The target is TusB, a sulfurtransferase complex subunit from Gammaproteobacteria.

Target sequence: MSTLHIINQSPFGSTSLEQCLSVCLDGDSILFTQDGVLVLQNQAALAALKVDYYVLTEDAQARGLEQALSKSEAKAAGYDDFVMLVCSHKNSVTWS

Starting nanobody, numbered sequentially along the chain: QVQLQESGGGLVQPGGSLRLSCAASGDGFEKFVVGWYRQAPGHQRELVAVKFLSGSTKYTESVKGRFTISRDNARKMVYLQMNSLKPEDTAVYYCNALDIYYGGYYTDVTHYWGQGTQVTVSS

Predicted starting complex, target first:
Amino acid sequence: MSTLHIINQSPFGSTSLEQCLSVCLDGDSILFTQDGVLVLQNQAALAALKVDYYVLTEDAQARGLEQALSKSEAKAAGYDDFVMLVCSHKNSVTWS
Amino acid sequence: QVQLQESGGGLVQPGGSLRLSCAASGDGFEKFVVGWYRQAPGHQRELVAVKFLSGSTKYTESVKGRFTISRDNARKMVYLQMNSLKPEDTAVYYCNALDIYYGGYYTDVTHYWGQGTQVTVSS
Repeated sequence: MSTLHIINQSPFGSTSLEQCLSVCLDGDSILFTQDGVLVLQNQAALAALKVDYYVLTEDAQARGLEQALSKSEAKAAGYDDFVMLVCSHKNSVTWS
Repeated sequence: QVQLQESGGGLVQPGGSLRLSCAASGDGFEKFVVGWYRQAPGHQRELVAVKFLSGSTKYTESVKGRFTISRDNARKMVYLQMNSLKPEDTAVYYCNALDIYYGGYYTDVTHYWGQGTQVTVSS
């Protein structure tokens, strides 16, 4: 059983990621969307991630974060990848 | 909101074929990603096939080359053509519509499910 956690809030202005990490289980994944992609600018937040994490490519591009994404350990996800993440996890939870 | 109803299941011998149909009603069908899942007794529901809005498709490995997903937006139909059926394909098959693209924002992820149709592959 696995949960896809979708974080659409910036780590600079929200505790959504901290709340998510407090309940994350082995086998869960995190997908950063919208302002959540700003996690790429927060090295402390990135270092705390102990599960597979993805960044939606379109949202990173919209915020000028293409290079940050390419240099990170995050897995890039397009819209079809987002669909497959949803389909491959038992549940999806959006933290907003 | 969309409502889904599957049909076309039944009993078939190994090597046979079935075509599943899924009729959608309600608004927004053309905007949803469509797919087929299956659930065998004692197992979790698994993805069988997905058709992306781009028109591309993806299949679970065990059905690749044997199953084909298609859709007809004008008739609000989703299909699964199942060829070369094997006993391990025996399951309840569910049509799925997935709303994860909404007006340029996708803060919500919603699955819509049918009631399922039984496929039994047995001699």

All structures here are computed, and every effect on binding is a prediction drawn from them, not a measurement.

The first variant carries G104P in the binder's CDR3, and predicted binding is reduced. G104 has no stable contact, whereas proline rests against target L56, Y79 and F82 in a shifted pose. Binder Y37 and S56 gain hydrogen bonds to the target's C87 backbone and D80, and binder V50 meets target M84, but T107 loses its backbone hydrogen bond to target T94. The shift may cost more than the new contacts return. The starting design remains the baseline.

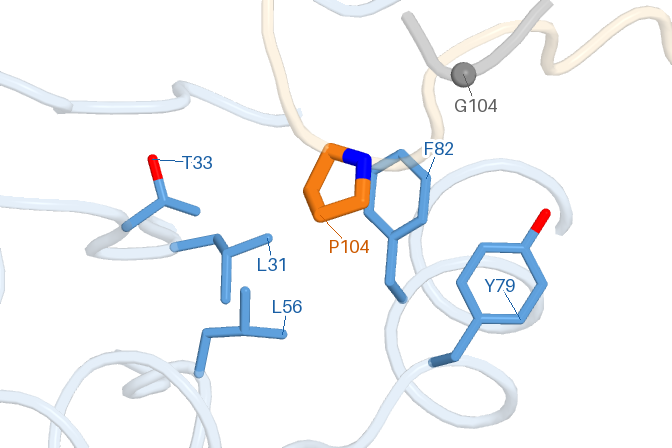
G104P near target L56, Y79 and F82, with the old binder laid onto the new pose, the old side chain gray, the new one orange and target residues blue. In every panel, a dashed line is a polar contact in that particular model; a bond that most other predictions lack is treated as absent in the text.

Pairing Y105S with T107Q in CDR3 is predicted to be neutral. Serine only grazes target Q34, as tyrosine does. Glutamine keeps the backbone bond to target T94 and both leans on and hydrogen-bonds to target T33. These added contacts bring no net gain in this pair, and neither replacement is kept.

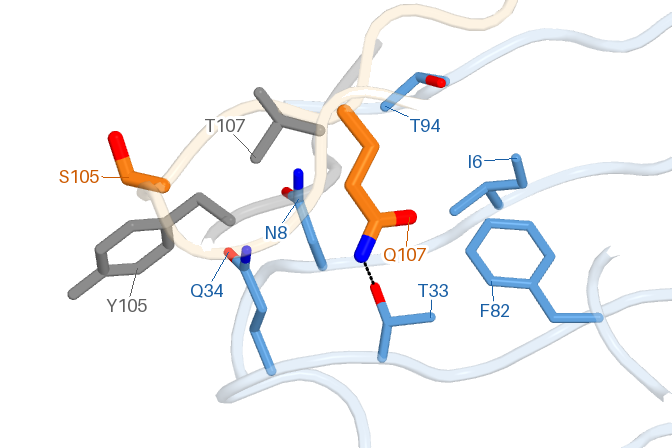
T107Q and Y105S with target I6, N8, T33, Q34, F82 and T94.

The CDR3 combination L98V, Y105F and Y106G is computed to be unfavorable. L98 sits against V86 on a target helix, while the shorter valine only brushes V86 and C87. Glycine at 106 gives up tyrosine's contact with target F82, and F105 loses a faint one with Q34. Binder Y37 gains a hydrogen bond to the target's C87 backbone and binder I100 reaches V86, but the thinner hydrophobic cover at 98 and 106 plausibly outweighs this. The baseline stands.

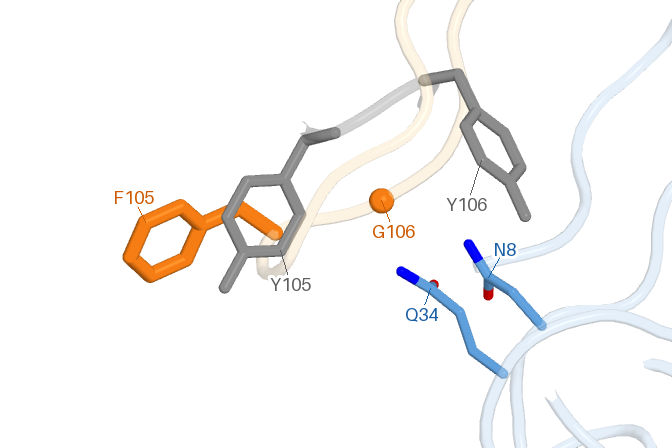
Y106G and Y105F near target N8 and Q34, with the old binder laid onto the new pose.

V50S, in CDR2, is predicted to be strongly deleterious. Valine makes only light contact with target V83 and M84, yet with serine the complex cannot be modeled reliably. So small a contact hardly explains the loss. Valine may support neighboring binder side chains, or a hydroxyl may sit poorly beside this nonpolar patch. V50 stays.

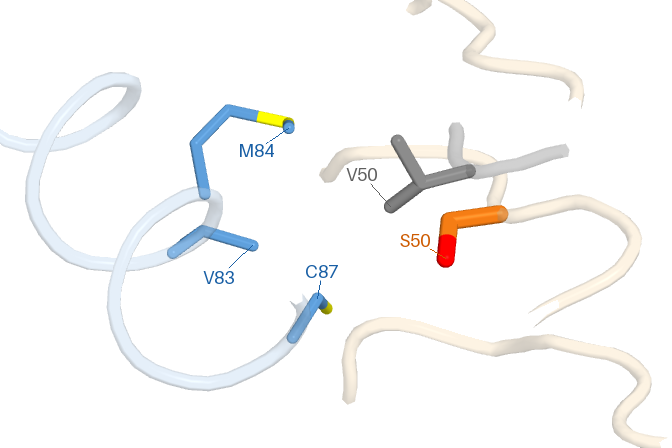
V50S with target V83, M84 and C87.

With S56G in CDR2 and G104P and T107I in CDR3, predicted affinity rises. Isoleucine lies against target T33 and Q34, where threonine offered a backbone bond to T94. Proline this time only skims Q34, and G56 drops a marginal contact with target D80. Elsewhere, binder S54 hydrogen-bonds to D80 and binder Q44 meets target M1. Since G104P alone is unfavorable in the models, its effect may depend on its partners, or they may outweigh it. No single replacement can be credited, and all three enter the baseline.

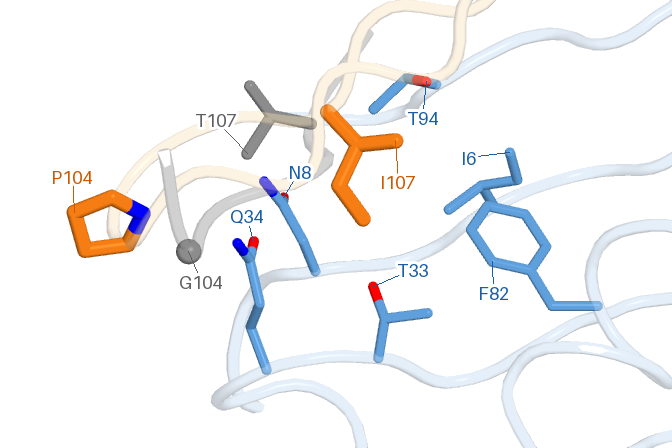
T107I and G104P with target I6, N8, T33, Q34, F82 and T94.

K58E in CDR2 together with Y105G in CDR3 is predicted to be beneficial. Glutamate contacts target M84 just as lysine does, so the contacts show no effect of the charge reversal. Y105 only grazes target N8, whereas glycine forms backbone hydrogen bonds to both N8 and Q34. Removing the ring probably lets the main chain approach these loop residues, although the two replacements are not separated. Both are carried forward.

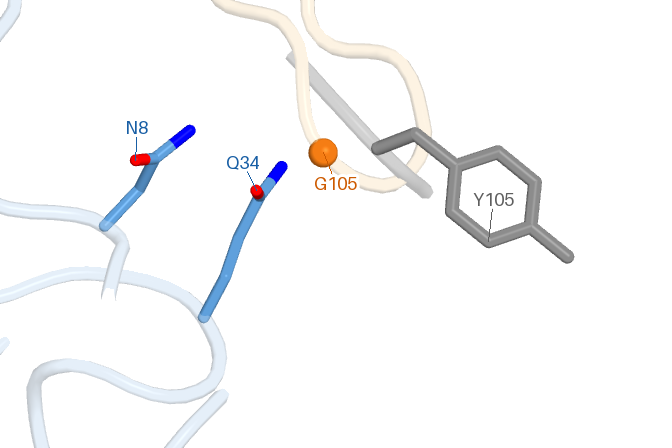
Y105G beside target N8 and Q34.

Predicted affinity falls with I107M in CDR3. In the baseline, isoleucine touches target I6, T33 and Q34 and makes a backbone hydrogen bond to T94. Methionine retains I6 and T33 and reaches F82, but loses Q34 and the hydrogen bond, while binder Y102 comes away from F82. The longer, more flexible chain may intrude on space that Y102 uses. I107 is retained.

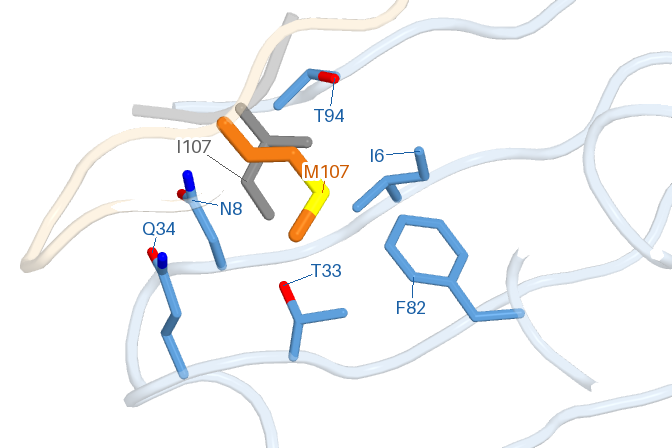
I107M with target I6, N8, T33, Q34, F82 and T94.

The CDR3 replacement I100E is computed to be highly unfavorable. Isoleucine covers target F82 and V83, while glutamate holds only F82, and binder V109 also loses target S92. A carboxylate on this hydrophobic helix face would shed water with no evident partner to compensate, which is a likely source of the penalty. The baseline is unchanged.

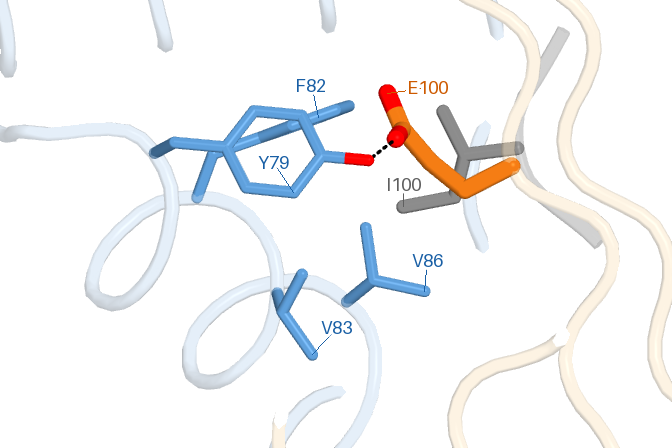
I100E with target Y79, F82, V83 and V86.

V109I, also in CDR3, is predicted to be helpful. Valine contacts target V86 and S92, whereas isoleucine keeps only V86, and binder I107 loses its backbone bond to target T94. The contacts do not account for the gain, though the extra methylene may fill the space beside V86 more snugly. I109 joins the baseline.

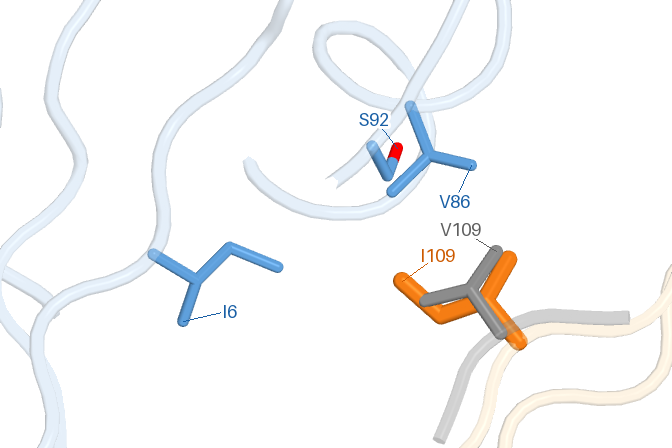
V109I with target I6, V86 and S92.

A variant combining F52D in CDR2 with L98K, G105V and I107M in CDR3 has sharply reduced predicted binding. No dependable pose emerges, so only the old contacts can be read. F52 spans target D80, V83 and M84, and L98 rests on target V86. Both become charged, with the aspartate placed near the target's own D80. Valine could also disturb the backbone bonds from G105 to target N8 and Q34, and I107M is already computed to be unfavorable alone. Any of these may contribute, and none is kept.

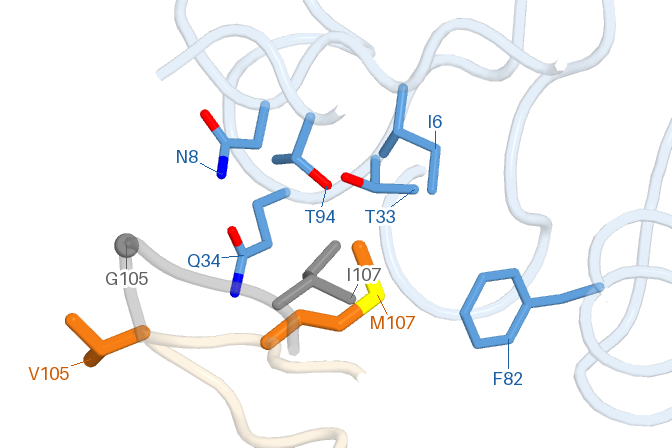
I107M and G105V with target I6, N8, T33, Q34, F82 and T94.

I100A and G103R, both in CDR3, are together predicted to be very harmful. Alanine still touches target F82 and adds a backbone hydrogen bond to Y79, and arginine preserves glycine's backbone bond to target Q34. Lost contacts therefore do not explain the result. Alanine buries much less surface than isoleucine, which would agree with I100E in suggesting a need for hydrophobic bulk, but the arginine may share the blame. The baseline holds.

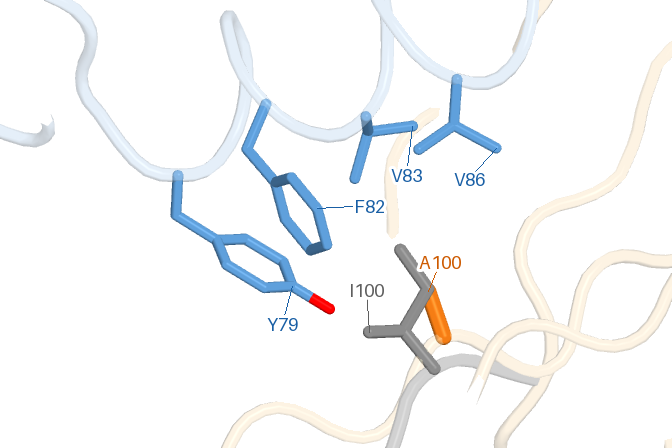
I100A with target Y79, F82, V83 and V86.

Predicted binding is improved by F32H in CDR1 with D99L, Y101L and G103D in CDR3. Binder positions 32, 99 and 101 make no lasting target contact before or after. D103 keeps the backbone bond to target Q34, and binder I107 loses target T33. The interface offers no clear explanation, so the benefit may lie in how the loops are shaped or supported. All four replacements pass into the baseline.

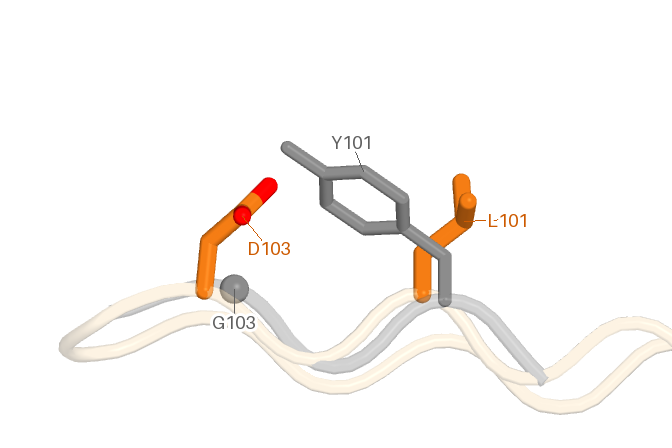
G103D and Y101L, with no target residue close enough to be drawn.

The CDR3 set Y102D, D103E, Y106G and I107L brings a steep fall in predicted affinity. Y102 has by now become a hub, lying against target T33, Q34, L56 and F82 and hydrogen-bonding to D59. Aspartate retains only a glancing contact with Q34. E103 loses the backbone bond to target Q34, G105 trades its own for one to target S96, and L107 contacts F82 instead of Q34. Position 106 stays marginal. Losing the tyrosine at 102 is a plausible main cause, but the whole loop loosens its hold on Q34. The set is discarded.

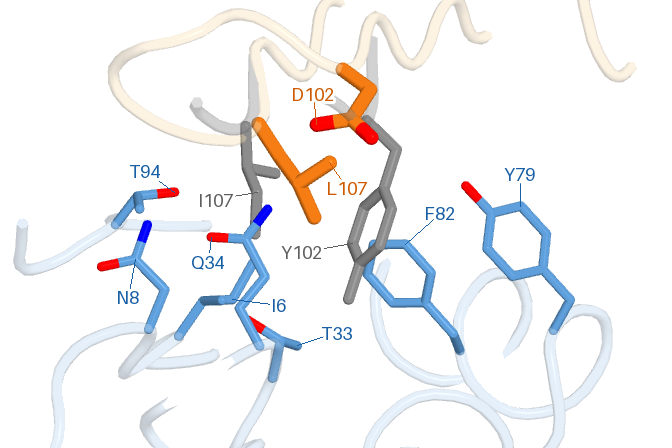
Y102D and I107L with target I6, N8, T33, Q34, Y79, F82 and T94.

F52Y in CDR2 with Y102N, D103N and Y106F in CDR3 is predicted to be deleterious. Y52 keeps target D80 and V83 but loses M84. N102 hydrogen-bonds to target Q34, D59 and Y79, yet gives up the ring's contacts with T33, L56 and F82. N103 loses its backbone bond to Q34, and F106 remains peripheral. Binder I100 regains target V83 while I107 leaves Q34. The new polar bonds seem not to make up for these losses, and the baseline stays.

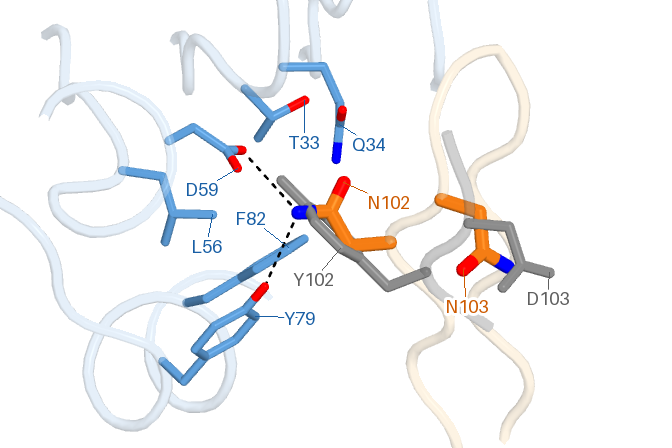
Y102N and D103N with target T33, Q34, L56, D59, Y79 and F82.

F52Y on its own leaves predicted binding essentially unchanged. The ring again lies on target D80 and V83 without M84, so the added hydroxyl appears to be tolerated. This points to the CDR3 replacements as the likelier cause of the preceding loss. F52 is retained.

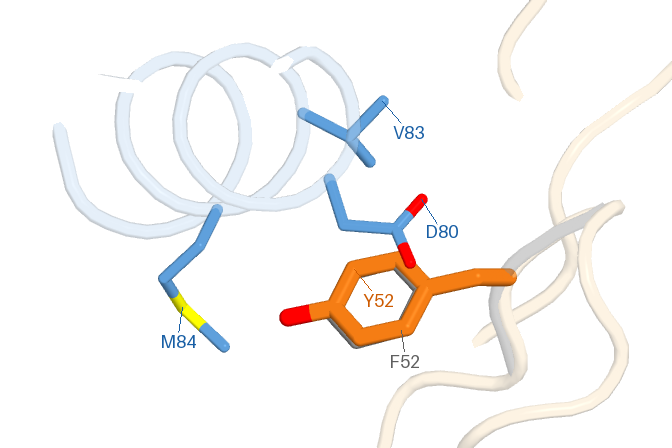
F52Y with target D80, V83 and M84.

The combination of F52I and E58L in CDR2 with G105T and I107T in CDR3 is computed to be markedly unfavorable. I52 and L58 touch the same target residues as their predecessors. However, framework residue L47 loses target M84 and C87, even as binder V50 gains C87 and I100 gains V83. T105 lacks glycine's backbone bond to target Q34, and T107 only brushes Q34 and F82. The fit appears to slacken at both the helix and the Q34 loop, with no one replacement identifiable as the cause. None is adopted.

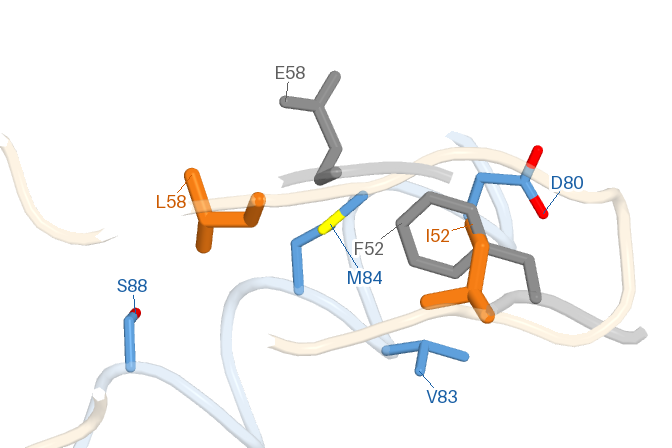
F52I and E58L with target D80, V83, M84 and S88.

The best design overall carries F32H, S56G, K58E, D99L, Y101L, G103D, G104P, Y105G, T107I and V109I. Its predicted binding is greatly improved over the start, and its interface is modeled with confidence.

Final sequence: QVQLQESGGGLVQPGGSLRLSCAASGDGFEKHVVGWYRQAPGHQRELVAVKFLSGGTEYTESVKGRFTISRDNARKMVYLQMNSLKPEDTAVYYCNALLILYDPGYIDITHYWGQGTQVTVSS

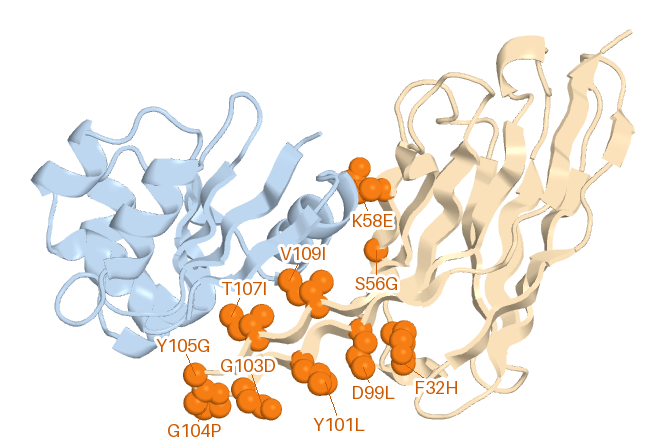
The final complex, with the target pale blue, the binder pale orange and side chains that differ from the start as orange spheres.

The predictions favor hydrophobic cover of the target helix bearing F82, V83, M84, V86 and C87. Binder V33, L47, L98, I100 and I109 supply it, along with an aromatic ring at 52, where phenylalanine and tyrosine serve about equally. E58 also rests on target M84, and S54 hydrogen-bonds to target D80. Isoleucine is preferred over valine at 109, and V50 is worth keeping despite its slight contact.

Around target Q34, the models favor tyrosine at binder 102, which combines nonpolar contact with target L56 and F82 and a hydrogen bond to D59. They also favor isoleucine at 107, and a loop that presents the backbone of D103 and G105 to Q34.

The clearest things to avoid are serine at 50, glutamate at 100 and methionine at 107, each predicted to be harmful alone, as is proline at 104 in the starting loop. Charges at 52 or 98, alanine at 100 and small polar residues at 102 are also suspect, though they appear only in combinations. Added hydrogen bonds are a poor guide here, since several variants gain them with no rise in predicted affinity.